Student: The target is an acylphosphatase-like domain-containing protein from unclassified Bacteroidota.

Target sequence: MSMKKLPSPASFTNTRDHVRINLSGAFSPNVNILFEVYRKAIDLQLRGSVKKQAENQTQILIEGNSGDIESFMKWITILTEKQEKSIKVEKPEVWINYQDFRIINSIK

Starting nanobody: QVQLVESGGGLVRTGGSLRLSCAASGSDVNIVMAKWYRQAPGLQREWIATIFIKGLLSYASSVEGRFTGSRENEETVYLYLNNLEPEDTAVYYCEVFLAKDRRDYWGQGTQVTVSS

The structures and binding outcomes here are all predictions, with no measurements behind them.

What is the expected affinity change for the binder mutant N30R/M33E, numbering sequentially along each chain?

Tutor: A decrease, so the starting design remains the running best. In CDR1, N30 hydrogen-bonds to target E81, and M33 rests against target E70 and K74. The mutant cannot be placed reliably, but a glutamate near E70 would plausibly be repelled.

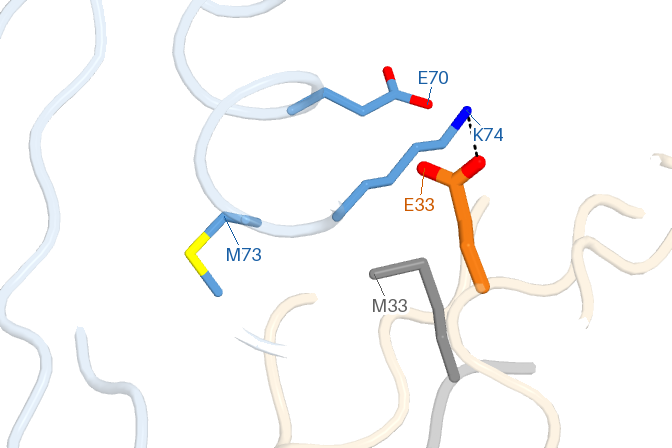
M33E beside target E70, M73 and K74, with the old side chain gray, the new one orange and target residues blue. In every panel, a dashed line is a polar contact in that particular model; a bond that most other predictions lack is treated as absent in the text.

Student: Would F52Y/S58N hurt how this binder sticks to the target?

Tutor: No, it is predicted to help, and this becomes the running best. In CDR2, S58 only grazes target K91, whereas the longer N58 hydrogen-bonds to both D17 and K91. Y52 keeps the phenylalanine's contact with target M73 but gives up T77 and V89. Binder K35 and the W47 backbone also gain hydrogen bonds to target S8 and S11, respectively. The added polar contacts may explain the gain, though neither mutation is isolated.

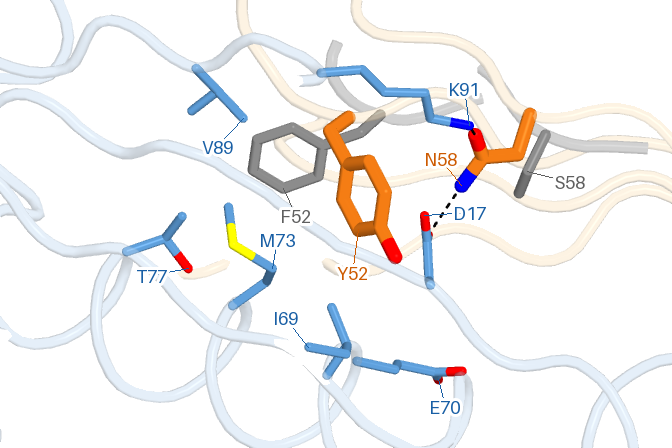
F52Y/S58N with target D17, M73, T77, V89 and K91.

Student: Does F97H/R102A favour binding or disfavour it?

Tutor: It strongly disfavours it in the prediction. In CDR3, F97 lies against target K74 and I78, and R102 also covers I78. No dependable pose emerges for the mutant. A more polar ring and a short alanine probably cover that greasy patch poorly.

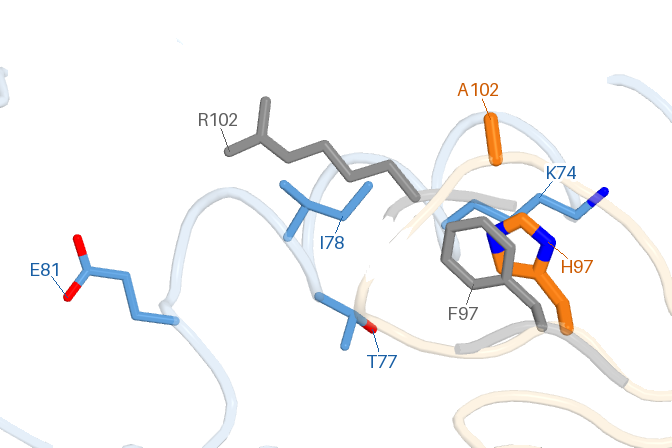
F97H/R102A with target K74, T77, I78 and E81.

Student: How is affinity expected to change with A99G/D104Q?

Tutor: It falls sharply. Binder A99 touches target T77, and binder D104 forms a salt bridge with target K74. The mutant's placement is uncertain, but glycine removes the methyl group and glutamine the charge, and either loss could matter.

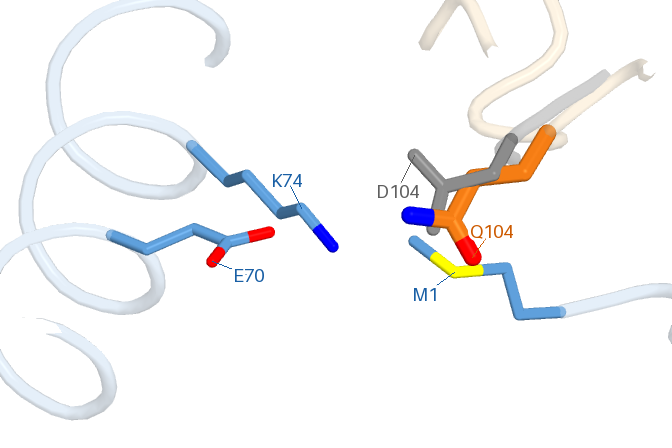
D104Q with target M1, E70 and K74.

Student: Would L56I/L57R weaken binding?

Tutor: Yes, it's predicted to hurt badly. Binder L56 nestles against target V19, V89, E90 and K91, and isoleucine keeps all but K91. R57 loses the leucine's faint touch on that same lysine. Farther off, binder K35 loses target S8 and F12, and binder R45 loses target L6, so the damage may spread beyond CDR2.

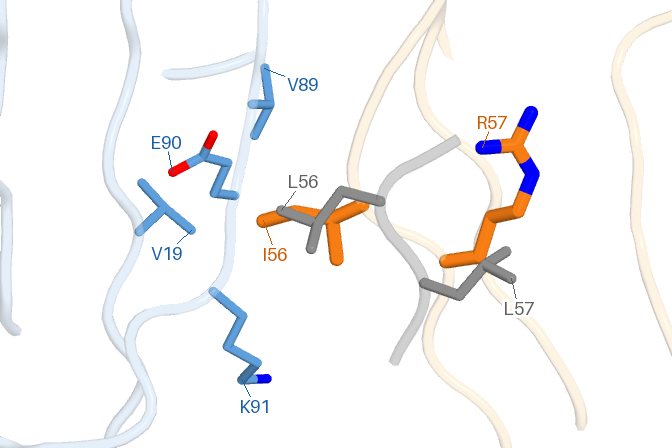
L56I/L57R with target V19, V89, E90 and K91.

Student: Is Y52R/F97I favourable or unfavourable for binding?

Tutor: Very unfavourable, as modelled. It removes the binder rings that meet target M73 and the K74 and I78 patch, and no trustworthy complex results. These helical surfaces may prefer broad aromatic side chains to charged or branched ones.

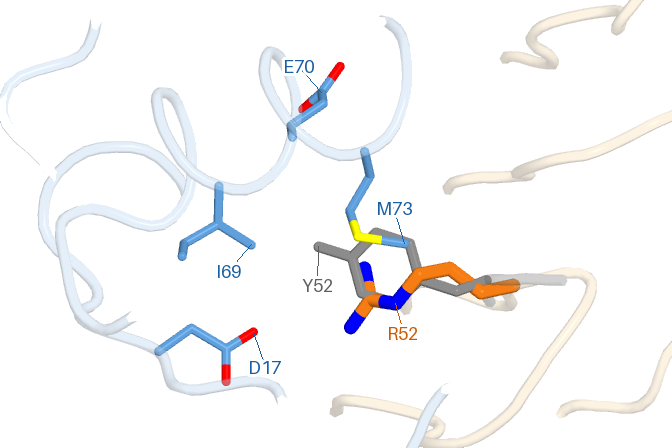
Y52R laid onto the earlier design's pose, with target D17, I69, E70 and M73.

Student: What affinity change is expected for I53T/L56H?

Tutor: An increase, making this the running best. I53 only skims target I87 and V89, while T53 sits against V89 and hydrogen-bonds to its backbone. H56 retains the leucine's packing with target V19, E90 and K91, adding hydrogen bonds to D17 and the H18 backbone. The backbones of binder G55 and L57 also bond to target K91, although binder W47 loses its bond to target S11. This stretch of target seems to reward polar partners.

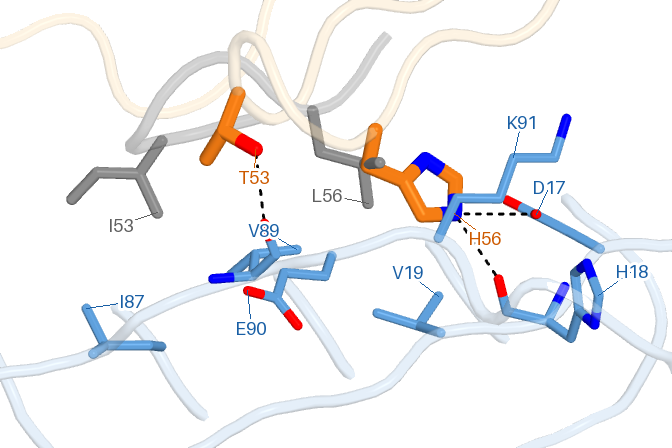
I53T/L56H with target D17, H18, V19, I87, V89, E90 and K91.

Student: Would H56E/D104V hurt the binder's hold?

Tutor: Yes, the predicted loss is large, and the mutant has no reliable pose. Glutamate would put a negative charge where H56 bonds to target D17. Valine cannot replace the salt bridges that D104 now makes with target K5 and K74. Either could be responsible.

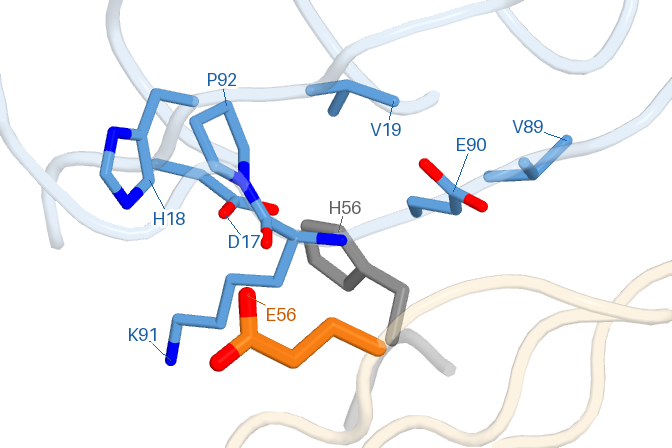
H56E laid onto the earlier design's pose, with target D17, H18, V19, E90 and K91.

Student: Does T53I/H56F favour binding or work against it?

Tutor: It is predicted to work against it. I53 contacts target I87 and V89 but lacks the threonine's hydrogen bond, and F56 holds none of the histidine's contacts steadily. Binder G55 loses its backbone bond to target K91, while binder W47 regains its bond to target S11. Hydrophobic bulk appears a poor substitute for hydrogen bonding here.

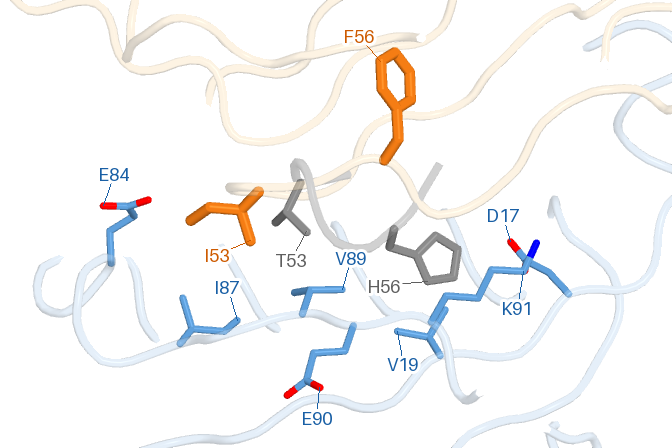
T53I/H56F with target D17, V19, I87, V89 and K91.

Student: What should happen to affinity with R102S/D104I?

Tutor: A large computed drop. In the running best, R102 leans on target I78, and D104 pairs with target K5 and K74. The mutant's binding geometry is unresolved, but serine probably falls short of I78, and isoleucine offers those lysines no charge.

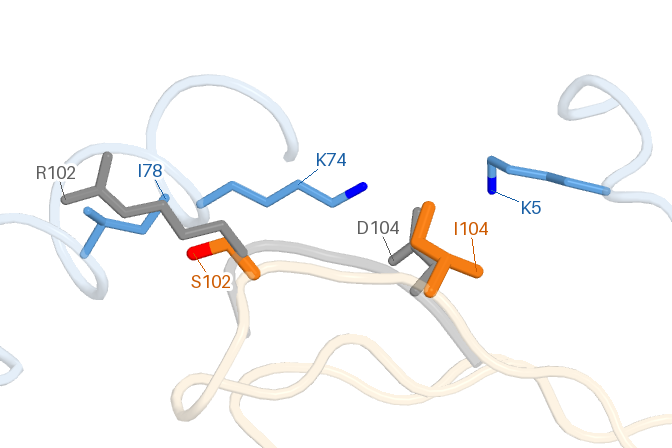
R102S/D104I laid onto the earlier design's pose, with target K5, K74 and I78.

Student: Would Y52T/L57I hurt how it sticks?

Tutor: Yes, severely, according to the prediction. The small T52 hardly reaches target M73, and I57 loses the backbone bond that L57 makes to target K91. The binder shifts, gaining contacts from T50 to target E70 and from K54 to target I87 and V89. These apparently fail to compensate, especially as binder T53 and K35 let go of target V89 and S8, respectively.

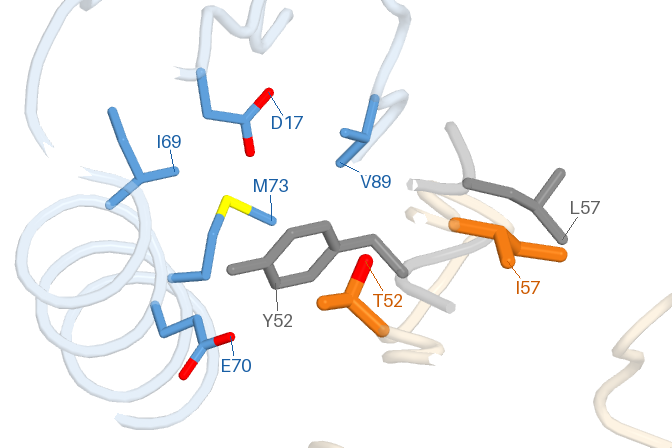
Y52T/L57I with target D17, I69, E70, M73 and V89.

Student: Does K35L/K100F help binding or hinder it?

Tutor: It is expected to hinder it greatly. Binder K35 forms a salt bridge with target E70, hydrogen-bonds to S8 and lies against F12, while binder K100 touches target E81. The mutant cannot be positioned with confidence. Removing positive charges beside these glutamates is a likely cost.

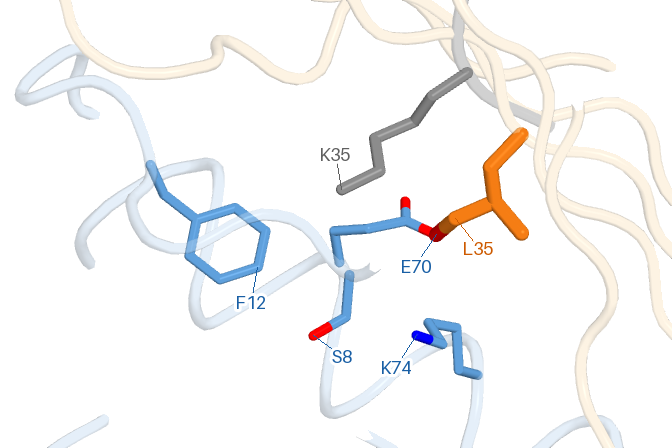
K35L with target S8, F12, E70 and K74.

Student: What is the expected affinity change for G55D/D101T?

Tutor: An increase, and both mutations join the running best. D55 keeps the glycine's backbone bond to target K91 and adds packing against E90, while binder H56 gains contact with target V89. Binder position 101 has no stable contact before or after. Since D55 also brings like charges together at E90, the contacts don't fully explain the gain.

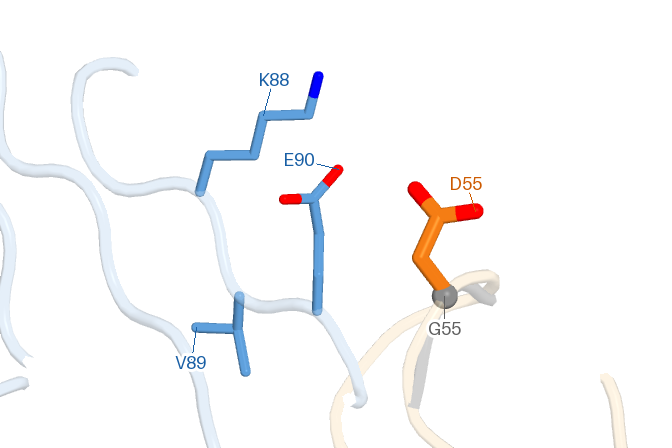
G55D with target K88, V89 and E90.

Student: Would D55G/H56L harm binding?

Tutor: Yes, it's predicted to do considerable harm. L56 preserves the histidine's packing but loses its hydrogen bonds to target D17 and H18, and G55 makes no lasting contact. Binder R45 and T53 lose their bonds to the target backbone, and binder E95 loses a salt bridge with target K5. Packing alone seems a weak replacement, though the reversion at 55 may share the blame.

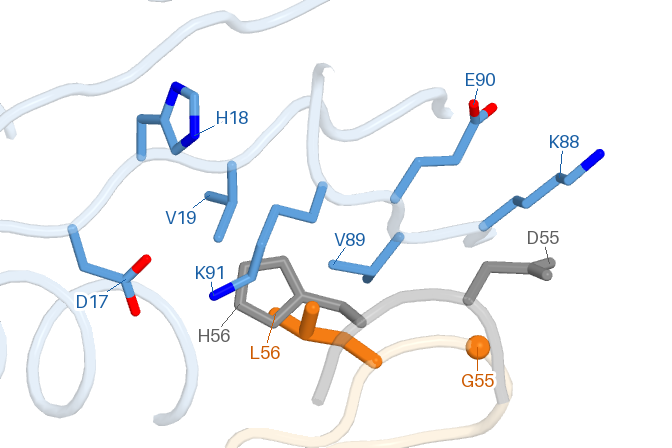
D55G/H56L with target D17, H18, V19, V89, E90 and K91.

Student: Does Y52M/F97L favour binding or disfavour it?

Tutor: It heavily disfavours it, as computed, leaving no credible pose. Both replacements are hydrophobic, which suggests that Y52 on target M73, F97 on target K74 and I78, or both, depend on ring shape as well as greasiness.

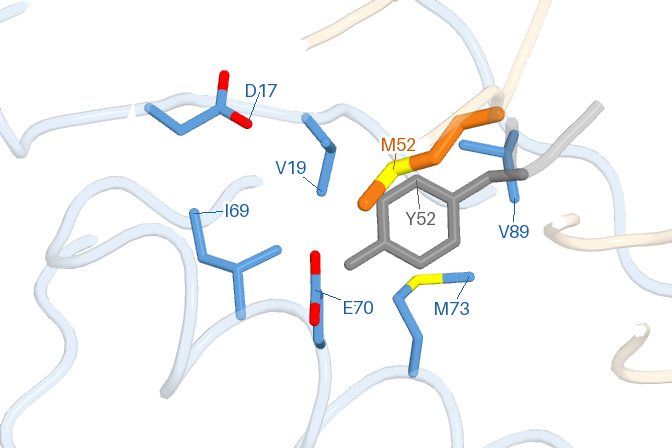
Y52M with target D17, V19, I69, E70, M73 and V89.

Student: What change in affinity is predicted for T50V/F97L?

Tutor: A large decrease. V50 settles against target F12, which threonine only brushes. L97 keeps target K74 but trades I78 for M73 and T77. The binder moves, with its V32, M33 and Y52 losing target T77, K74 and M73, respectively. Y52 finds target V19 and V89 instead, but the new arrangement presumably fits less well.

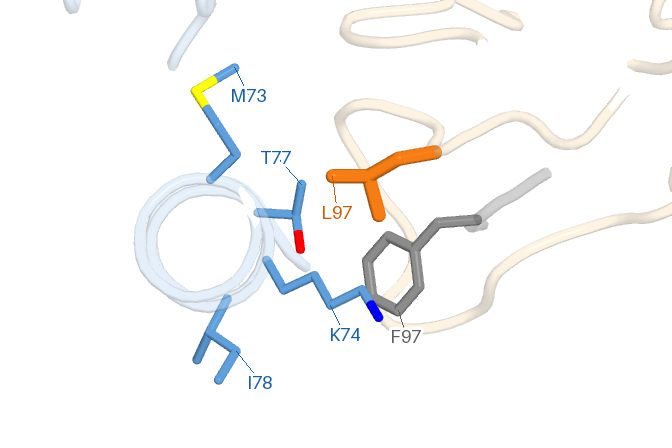
F97L with target M73, K74, T77 and I78.

Student: Which design is best overall?

Tutor: The one carrying F52Y/I53T/G55D/L56H/S58N/D101T. It is predicted to bind far better than the start, with a confidently modelled interface.

Final sequence: QVQLVESGGGLVRTGGSLRLSCAASGSDVNIVMAKWYRQAPGLQREWIATIYTKDHLNYASSVEGRFTGSRENEETVYLYLNNLEPEDTAVYYCEVFLAKTRRDYWGQGTQVTVSS

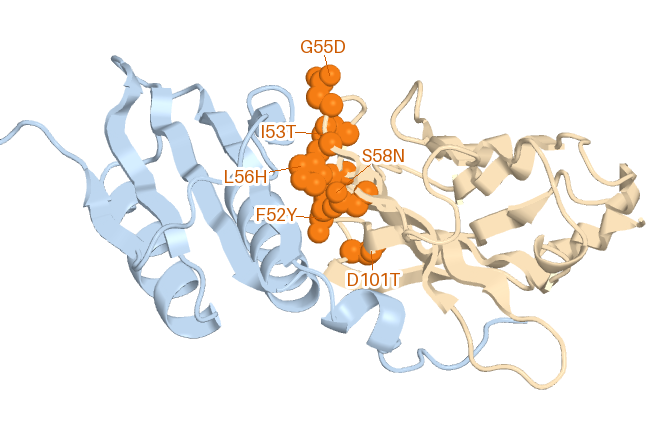
The whole final complex, with the target pale blue, the binder pale orange and side chains that differ from the start as orange spheres.

Student: What does this target want from a binder?

Tutor: The predictions favour hydrogen-bonding side chains in CDR2: T53, H56 and N58, facing the target's D17 to V19 and V89 to K91 stretches. They favour aromatic rings at binder 52 and 97, against target M73, K74 and I78. They also favour keeping complementary charges, with binder K35 at target E70 and binder D104 at target K5 and K74. D55 and T101 are favoured together, for unclear reasons.

They argue against replacing those rings with aliphatic or small polar side chains, neutralising those charges, putting acids at binder 33 or 56, or swapping H56 for a purely hydrophobic residue. Shortening R102 and altering L57 also accompany predicted losses. Every mutant changes a pair of residues, so each single-position preference remains an inference.